# Side-chain replacements in a minibinder for a putative Xre family protein

The target was a putative Xre family DNA-binding protein from Actinomycetes.

Target sequence: MTAHVETADETTRSRLTYRAIAGYAEKIAERNGVVAENGHVDVRALLQQLGGEIQIDNGQESLTIRDVHDFTVHIPRHTSKLRDRFTIAHELGHYFLHFRAPDDRRRGPVIKRANRTGSNVAETQANVFASNLLMPAEQFRAAFEDADGDMREVAKIFEVSVPAAKVRASYLGLLE

Starting binder sequence: LEEIIKEKKEVFKYLRAIALELLEEAAKEGNIEYMRNILASYKEDVEAFEDLYLEMLEEEIRKQ

A model of the two together, with the target as the first chain:
């Protein structure tokens, strides 16, 4: 299969509700056996199980899809491990929501995606996917209680930034 | 409750339609490996979305 140059529609988005996206992200991780008892998700193992690979290059964060189980997440040089972890989860969001998900406007097996600020809905959907993939709701609540709300301890458990953990806690109604 | 049922109907309608369209295209090209991948991903997606929507429906029913 020959890779195609990306053609992005500014209106491309998933028809799934945010509730469904959240649950879908958790189901994907669970069904692939990459969730630790504490809720930490091995996103690199998940990516590999799905037929994906990582390529570090000079471009922006992006995704190249050649086949349903043959794709590449592109990561810029000079990033942090936490940034890379989020990038992988975010691009998996695009893979599942904007390639594999039921979208009557999707055709063909190959899409190369560029990072785009003008497609706020699609990017928000990918962020919701990433947040729920990296910080499953039930285990996050348990970790929050066990740490007595110490967000640095919670962030360490899920290997995310403290701001990301705070946003997650707020979303789950754990903060005042 | 009715919103979740409606969403599930639409999701499965599109899952089947897309899989069939991709299978037809792969068959025209004689690309058997791609056809196999389409079927595998369809099975994975059906199972995941079935579990998801059943869980969402059960949660909503408990709220009643």
């Amino acid at each position: 299969m020959t890779a195609h140059v990306e053609t992005a529609d500014e209106t491309t988005r998933s028809r799934l509700t945010y509730r469904a996206i959240a649950g879908y992200a958790e189901k994907i991780a669970e069904r692939n056996g990459v969730v630790a008892e504490n809720g930490h998700v091995d996103v690199r193992a998940l990516l590999q199980q799905l037929g994906g690979e990582i390529q570090i290059d000079n471009g922006q964060e992006s995704l190249t899809i050649r086949d349903v189980h043959d794709f590449t997440v592109h990561i810029p040089r000079h990033t942090s491990k936490l940034r890379d972890r989020f990038t992988i989860a975010h691009e998996l969001g695009h893979y599942f929501l904007h390639f594999r998900a039921p979208d009557d406007r999707r055709r063909g097996p190959v899409i190369k995606r560029a990072n785009r600020t003008g497609s706020n809905v699609a990017e928000t959907q990918a962020n919701v996917f990433a947040s729920n993939l990296l910080m499953p709701a039930e285990q996050f609540r348990a970790a929050f209680e066990d740490a007595d709300g110490d967000m640095r301890e919670v962030a360490k458990i899920f290997e995310v930034s403290v701001p990301a953990a705070k946003v997650r806690a707020s979303y789950l109604g754990l903060l005042e | 409750l009715e919103e979740i049922i409606k969403e599930k109907k639409e999701v499965f309608k599109y899952l089947r339609a897309i899989a069939l369209e991709l299978l037809e295209e792969a068959a025209k090209e004689g690309n058997i490996e791609y056809m196999r991948n389409i079927l595998a991903s369809y099975k994975e997606d059906v199972e995941a979305f079935e579990d998801l929507y059943l869980e969402m429906l059960e949660e909503e029913i408990r709220k009643q």

Nothing was measured experimentally, and all structures and changes in binding described here were computed predictions.

## 1. A48E

Predicted binding was far weaker with A48E than with the starting design, the first parent. The alanine, in the binder's second helix, had only grazed target Y24 and R31. The mutant could not be placed reliably, but burying a carboxylate beside Y24 may have been costly despite the nearby arginine.

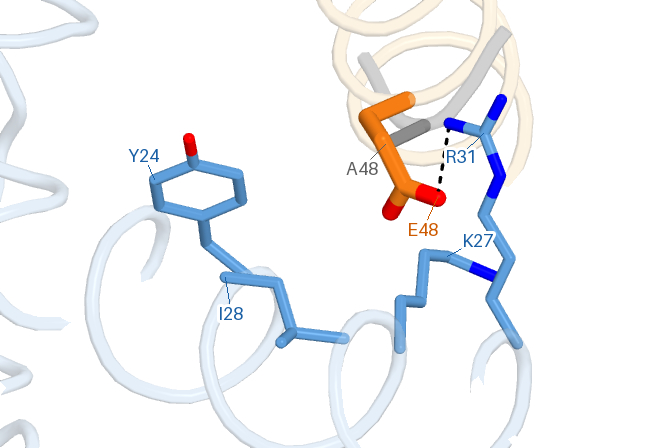
A48E beside target Y24, K27, I28 and R31, with the old side chain gray, the new one orange and target residues blue. These views use one predicted model apiece and draw its polar contacts as dashes; only those that persist from model to model count as bonds in the text.

## 2. E21F + Y34I + D51K

The combination E21F + Y34I + D51K was predicted to destabilize the complex greatly. In the parent, E21 and D51 formed salt bridges with target R107 and R31, respectively, while Y34 rested against target D67. No dependable binding mode emerged, so the cost of removing both acids and putting lysine near R31 could only be inferred.

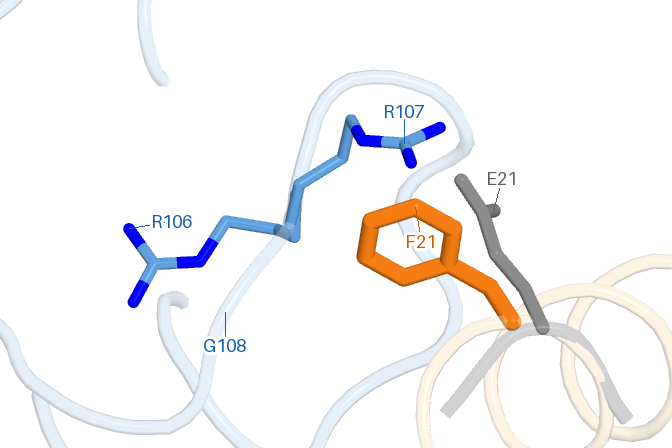
E21F near target R106, R107 and G108, with the mutant overlaid on the parent's pose.

## 3. D45W

With D45W, the modelled interaction became much weaker. The binder's aspartate had paired with target R100. The mutant's position was uncertain, but a bulky, neutral indole could not preserve that salt bridge and may have crowded the site.

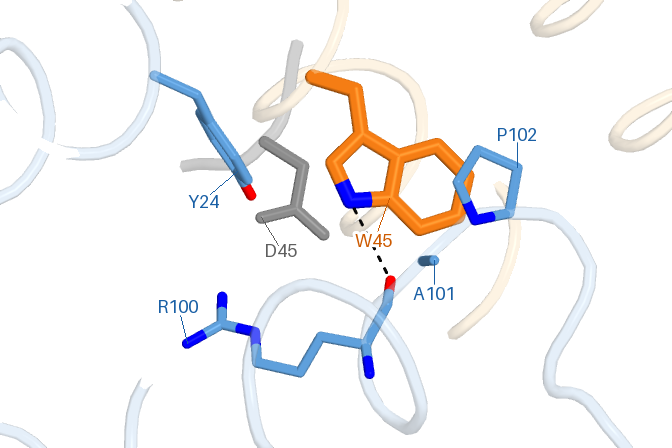
D45W among target Y24, R100, A101 and P102.

## 4. S41A + D51E + L52V

S41A + D51E + L52V was expected to enhance affinity, and this mutant became the parent. Binder A41 kept the backbone hydrogen bond to target R100 and added contact with target V68. The longer E51 paired with target K27 as well as R31, whereas V52 retained target G23 but gave up A20 and Y24. Binder D45 and A48 now engaged Y24. Better charge pairing and a closer fit were both plausible, but no replacement was tested separately.

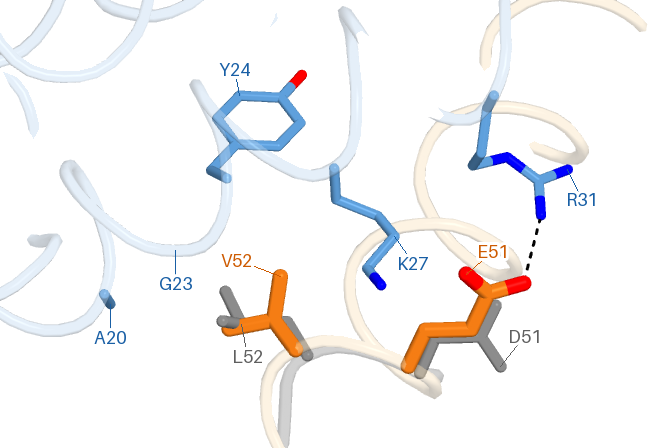
L52V and D51E with target A20, G23, Y24, K27 and R31.

## 5. Y34R + A48I

Predicted binding was much stronger after Y34R + A48I, and both replacements were carried forward. Binder R34 preserved the contact with target D67 and added a salt bridge. Where binder A48 had reached only target Y24, isoleucine also met K27, I28 and R31, probably exploiting the nonpolar stems of the basic residues. Either replacement, or both, could have supplied the gain.

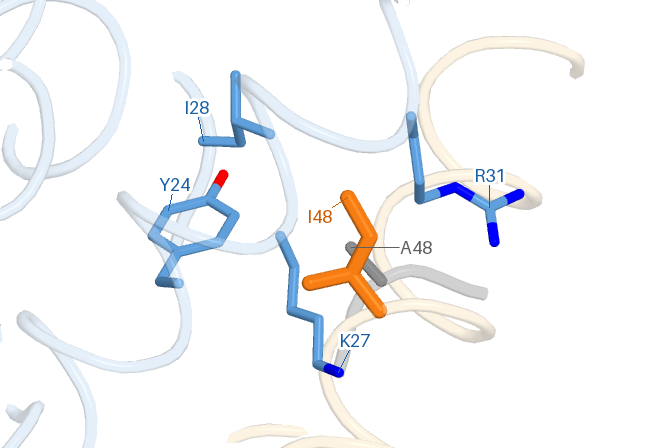
A48I with target Y24, K27, I28 and R31.

## 6. L22V + A41R

The modelled interaction weakened with L22V + A41R. Binder position 22 had only marginal contact before and after. At binder position 41, arginine replaced a lightly contacting alanine and pressed against target F99 and R100, bringing two positive charges together. The binder shifted, and its E59 and E60 lost their salt bridges to target R19, possibly because of that repulsion or crowding.

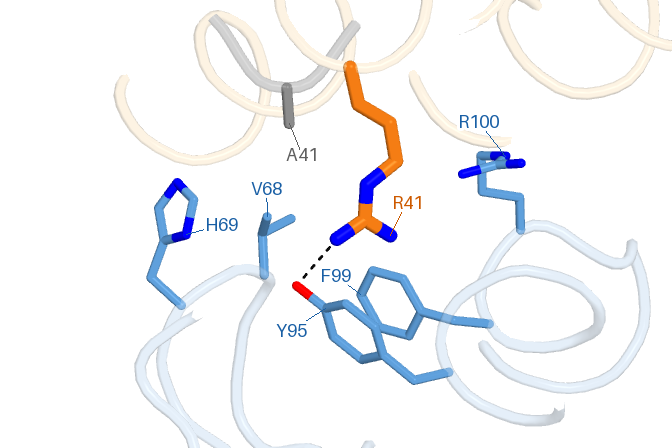
A41R near target V68, H69, Y95, F99 and R100.

## 7. M56S

M56S was expected to reduce affinity. The binder's methionine had lain across target R19 and A20, whereas serine scarcely reached R19, and binder E60 lost its salt bridge to that arginine. Serine was probably too short to cover this patch.

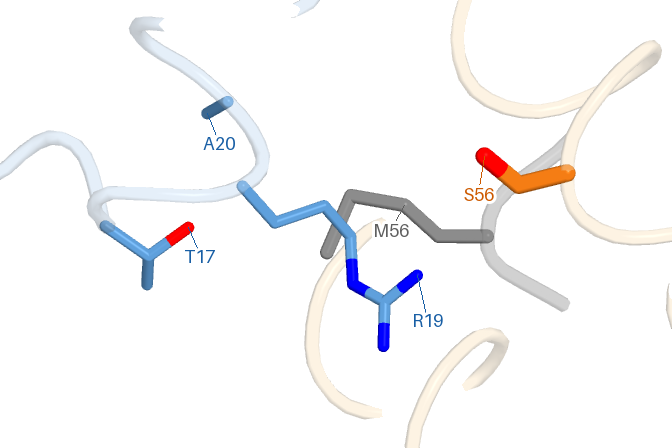
M56S beside target T17, R19 and A20.

## 8. Y14G

Y14G was predicted to stabilize the complex and was kept in the parent. The tyrosine, in the binder's first helix, had leaned on target R15 and hydrogen-bonded to it, while glycine merely skirted target D104. Further along the helix, binder I18 and E21 gained contact with target V110, including a hydrogen bond from E21 to its backbone. Removing the ring may have let the helix settle against the target, outweighing glycine's usual cost to helical stability.

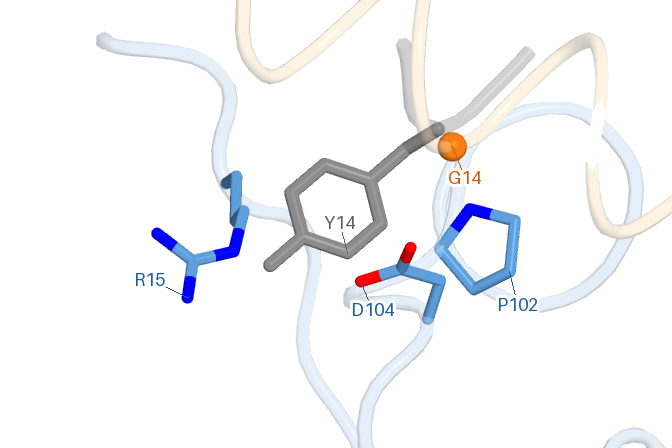
Y14G with target R15, P102 and D104.

## 9. E10Q + E25Q + E47W

Weaker binding was predicted for E10Q + E25Q + E47W. Binder positions 10 and 25 were peripheral with either side chain. At position 47, tryptophan still touched target R31 but could not maintain the salt bridge. Binder E21 also lost target V110, and binder L22 lost target F99, so the missing charge pair was only one possible cause.

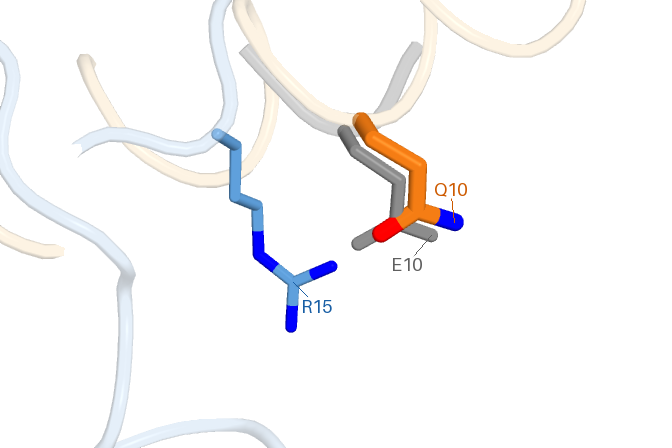
E10Q beside target R15.

## 10. R34W + E44L + E55L

A large reduction in affinity was expected from R34W + E44L + E55L. Binder R34 had paired with target D67, and binder E55 with target K27, while E44 made little contact. Exchanging both salt bridges for hydrophobic groups probably suited these charged sites poorly, although the mutant's orientation was too uncertain to assign new contacts.

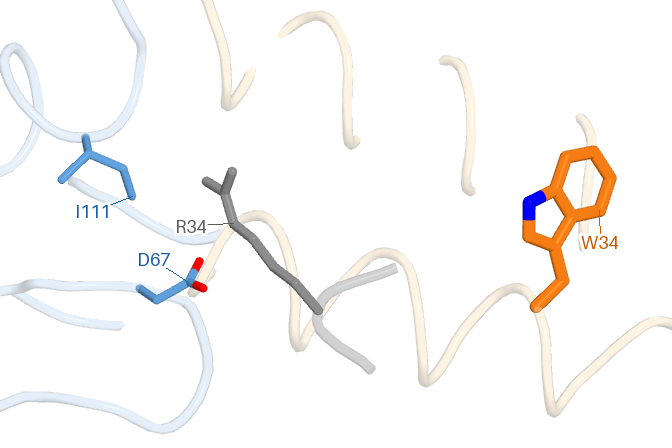
R34W near target D67 and I111, with the mutant overlaid on the parent's pose.

## 11. F49R + M56Y

Together, F49R + M56Y made the modelled interaction weaker. Binder F49 had nestled among target L16, Y24 and A101. Arginine lost L16 but formed hydrogen bonds to Y24 and the backbone of target R100, which may not have repaid the burial of its charge. Meanwhile, binder Y56 kept target R19 but lost A20, and binder E60 no longer paired with R19.

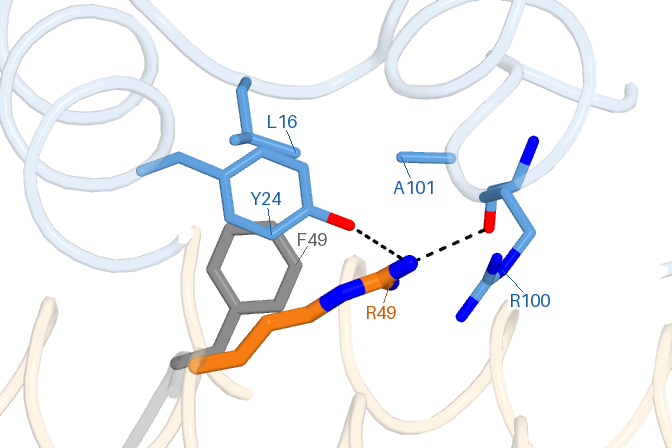
F49R among target L16, Y24, R100 and A101.

## 12. I4L + I38M + E47L

I4L + I38M + E47L was predicted to destabilize the complex severely. Binder positions 4 and 38 made little or no contact in either form. L47 lacked the glutamate's salt bridge to target R31, and binder E7 and E21 lost hydrogen bonds to the target backbone. These losses fitted the direction of the change but did not clearly explain its size.

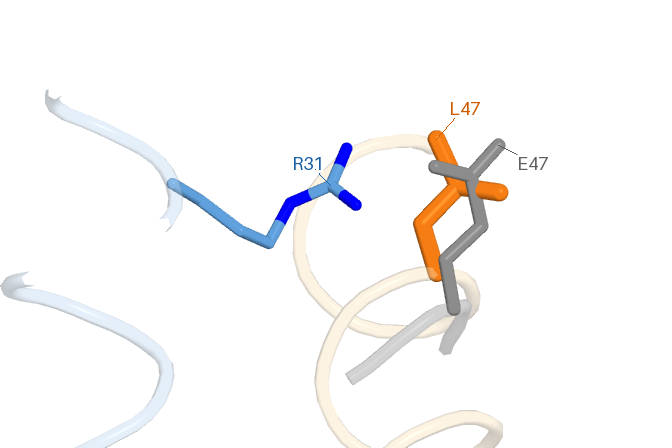
E47L beside target R31.

## 13. L22R + N37R + M56Q

Predicted binding was essentially unchanged by L22R + N37R + M56Q, and the parent was retained. Binder L22 had contacted target F99, V110 and I111, whereas arginine kept only F99 and hydrogen-bonded to its backbone. Binder Q56 kept target R19, but I18 and E21 lost target V110. A new salt bridge from the previously peripheral position 37 to target D67 may have offset the losses.

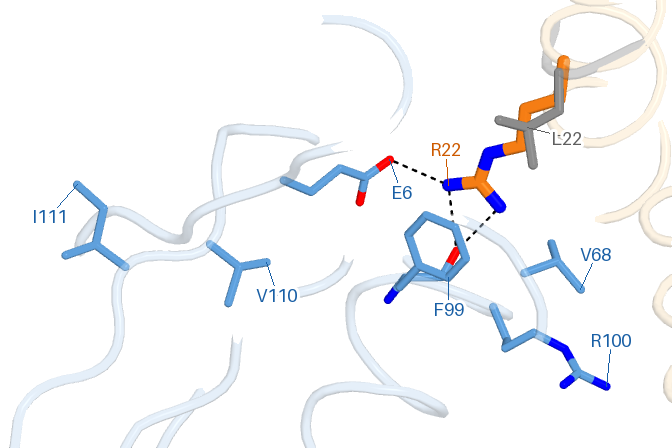
L22R with target residues including F99, R100, V110 and I111.

## 14. E7N + D45Y

The modelled interaction became far weaker with E7N + D45Y. Binder position 7 exchanged its hydrogen bonds to target T17 for bonding to the backbone of target R15. Binder Y45 lay against target Y24 and R100 and bonded to the latter's backbone, but lacked the aspartate's Y24 hydrogen bond and R100 salt bridge. The binder shifted, and its I18 and E21 left target V110. Alongside D45W, this suggested that position 45 favored a small acid over an aromatic ring.

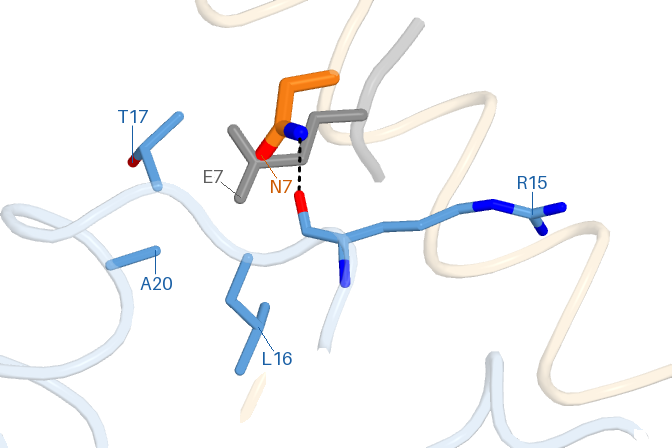
E7N near target R15, L16, T17 and A20.

## 15. M56Q

On its own, M56Q was expected to leave affinity about the same, and it was not adopted. Glutamine lost the methionine's contact with target A20 but still lay along R19, and binder K63 no longer sat near that like charge. Compared with M56S, this suggested that reaching R19 mattered more than being hydrophobic.

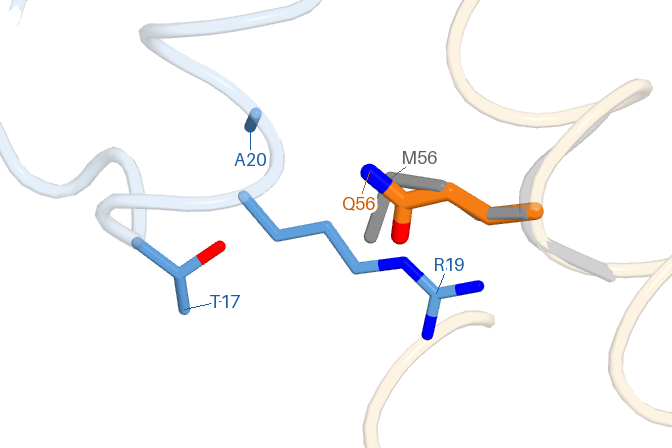
M56Q beside target T17, R19 and A20.

## 16. N37H + I38E

Much weaker binding was predicted for N37H + I38E. Both binder positions had been marginal, but H37 now met target H69 and E38 met target V68. The glutamate also approached target D67, a likely source of repulsion. In the binder's first helix, V11 lost target L16 and I18 lost target V110, with contacts moving toward target P102 and D103.

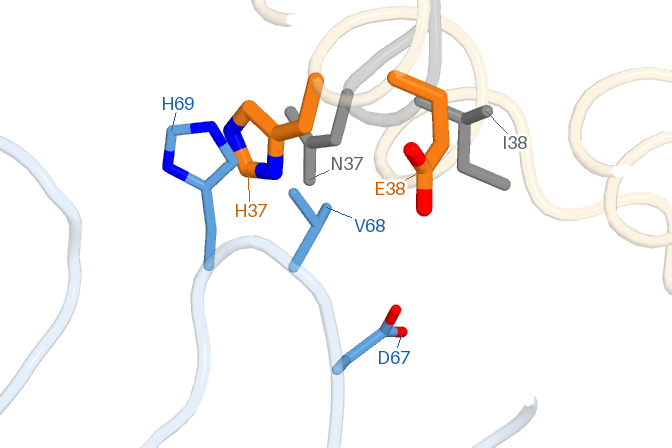
I38E and N37H with target D67, V68 and H69.

## The final design and the target's preferences

The best design was mutant 8, which carried Y14G + Y34R + S41A + A48I + D51E + L52V. Its interface was modelled with confidence, and its predicted binding was far stronger than that of the starting design.

Final binder sequence: LEEIIKEKKEVFKGLRAIALELLEEAAKEGNIERMRNILAAYKEDVEIFEEVYLEMLEEEIRKQ

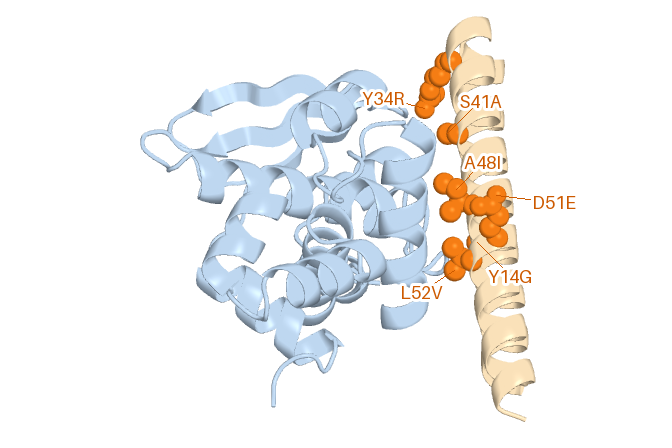
The final complex, with the target pale blue, the binder pale orange and side chains that differ from the start as orange spheres.

The predictions favored a hydrophobic center bordered by complementary charges. On the binder's second helix, I48 and F49 covered target Y24 and its neighbors, and a small acid at 45 linked target Y24 and R100. Acids at 47, 51 and 55 faced target K27 and R31, those at 59 and 60 faced target R19, and arginine at 34 matched target D67. Position 56 suited a long, flexible side chain such as methionine or glutamine.

On the first helix, the favored arrangement had E7 hydrogen-bonded to target T17, nonpolar I18 and L22 against target V110, and E21 paired with target R113. Glycine was preferred to tyrosine at 14.

The predictions argued most directly against glutamate at 48, tryptophan at 45 and serine at 56, each tested alone. Combined replacements also cautioned against an acid at 38, basic residues at 41, 49 or 51, and trading salt bridges for hydrophobic side chains.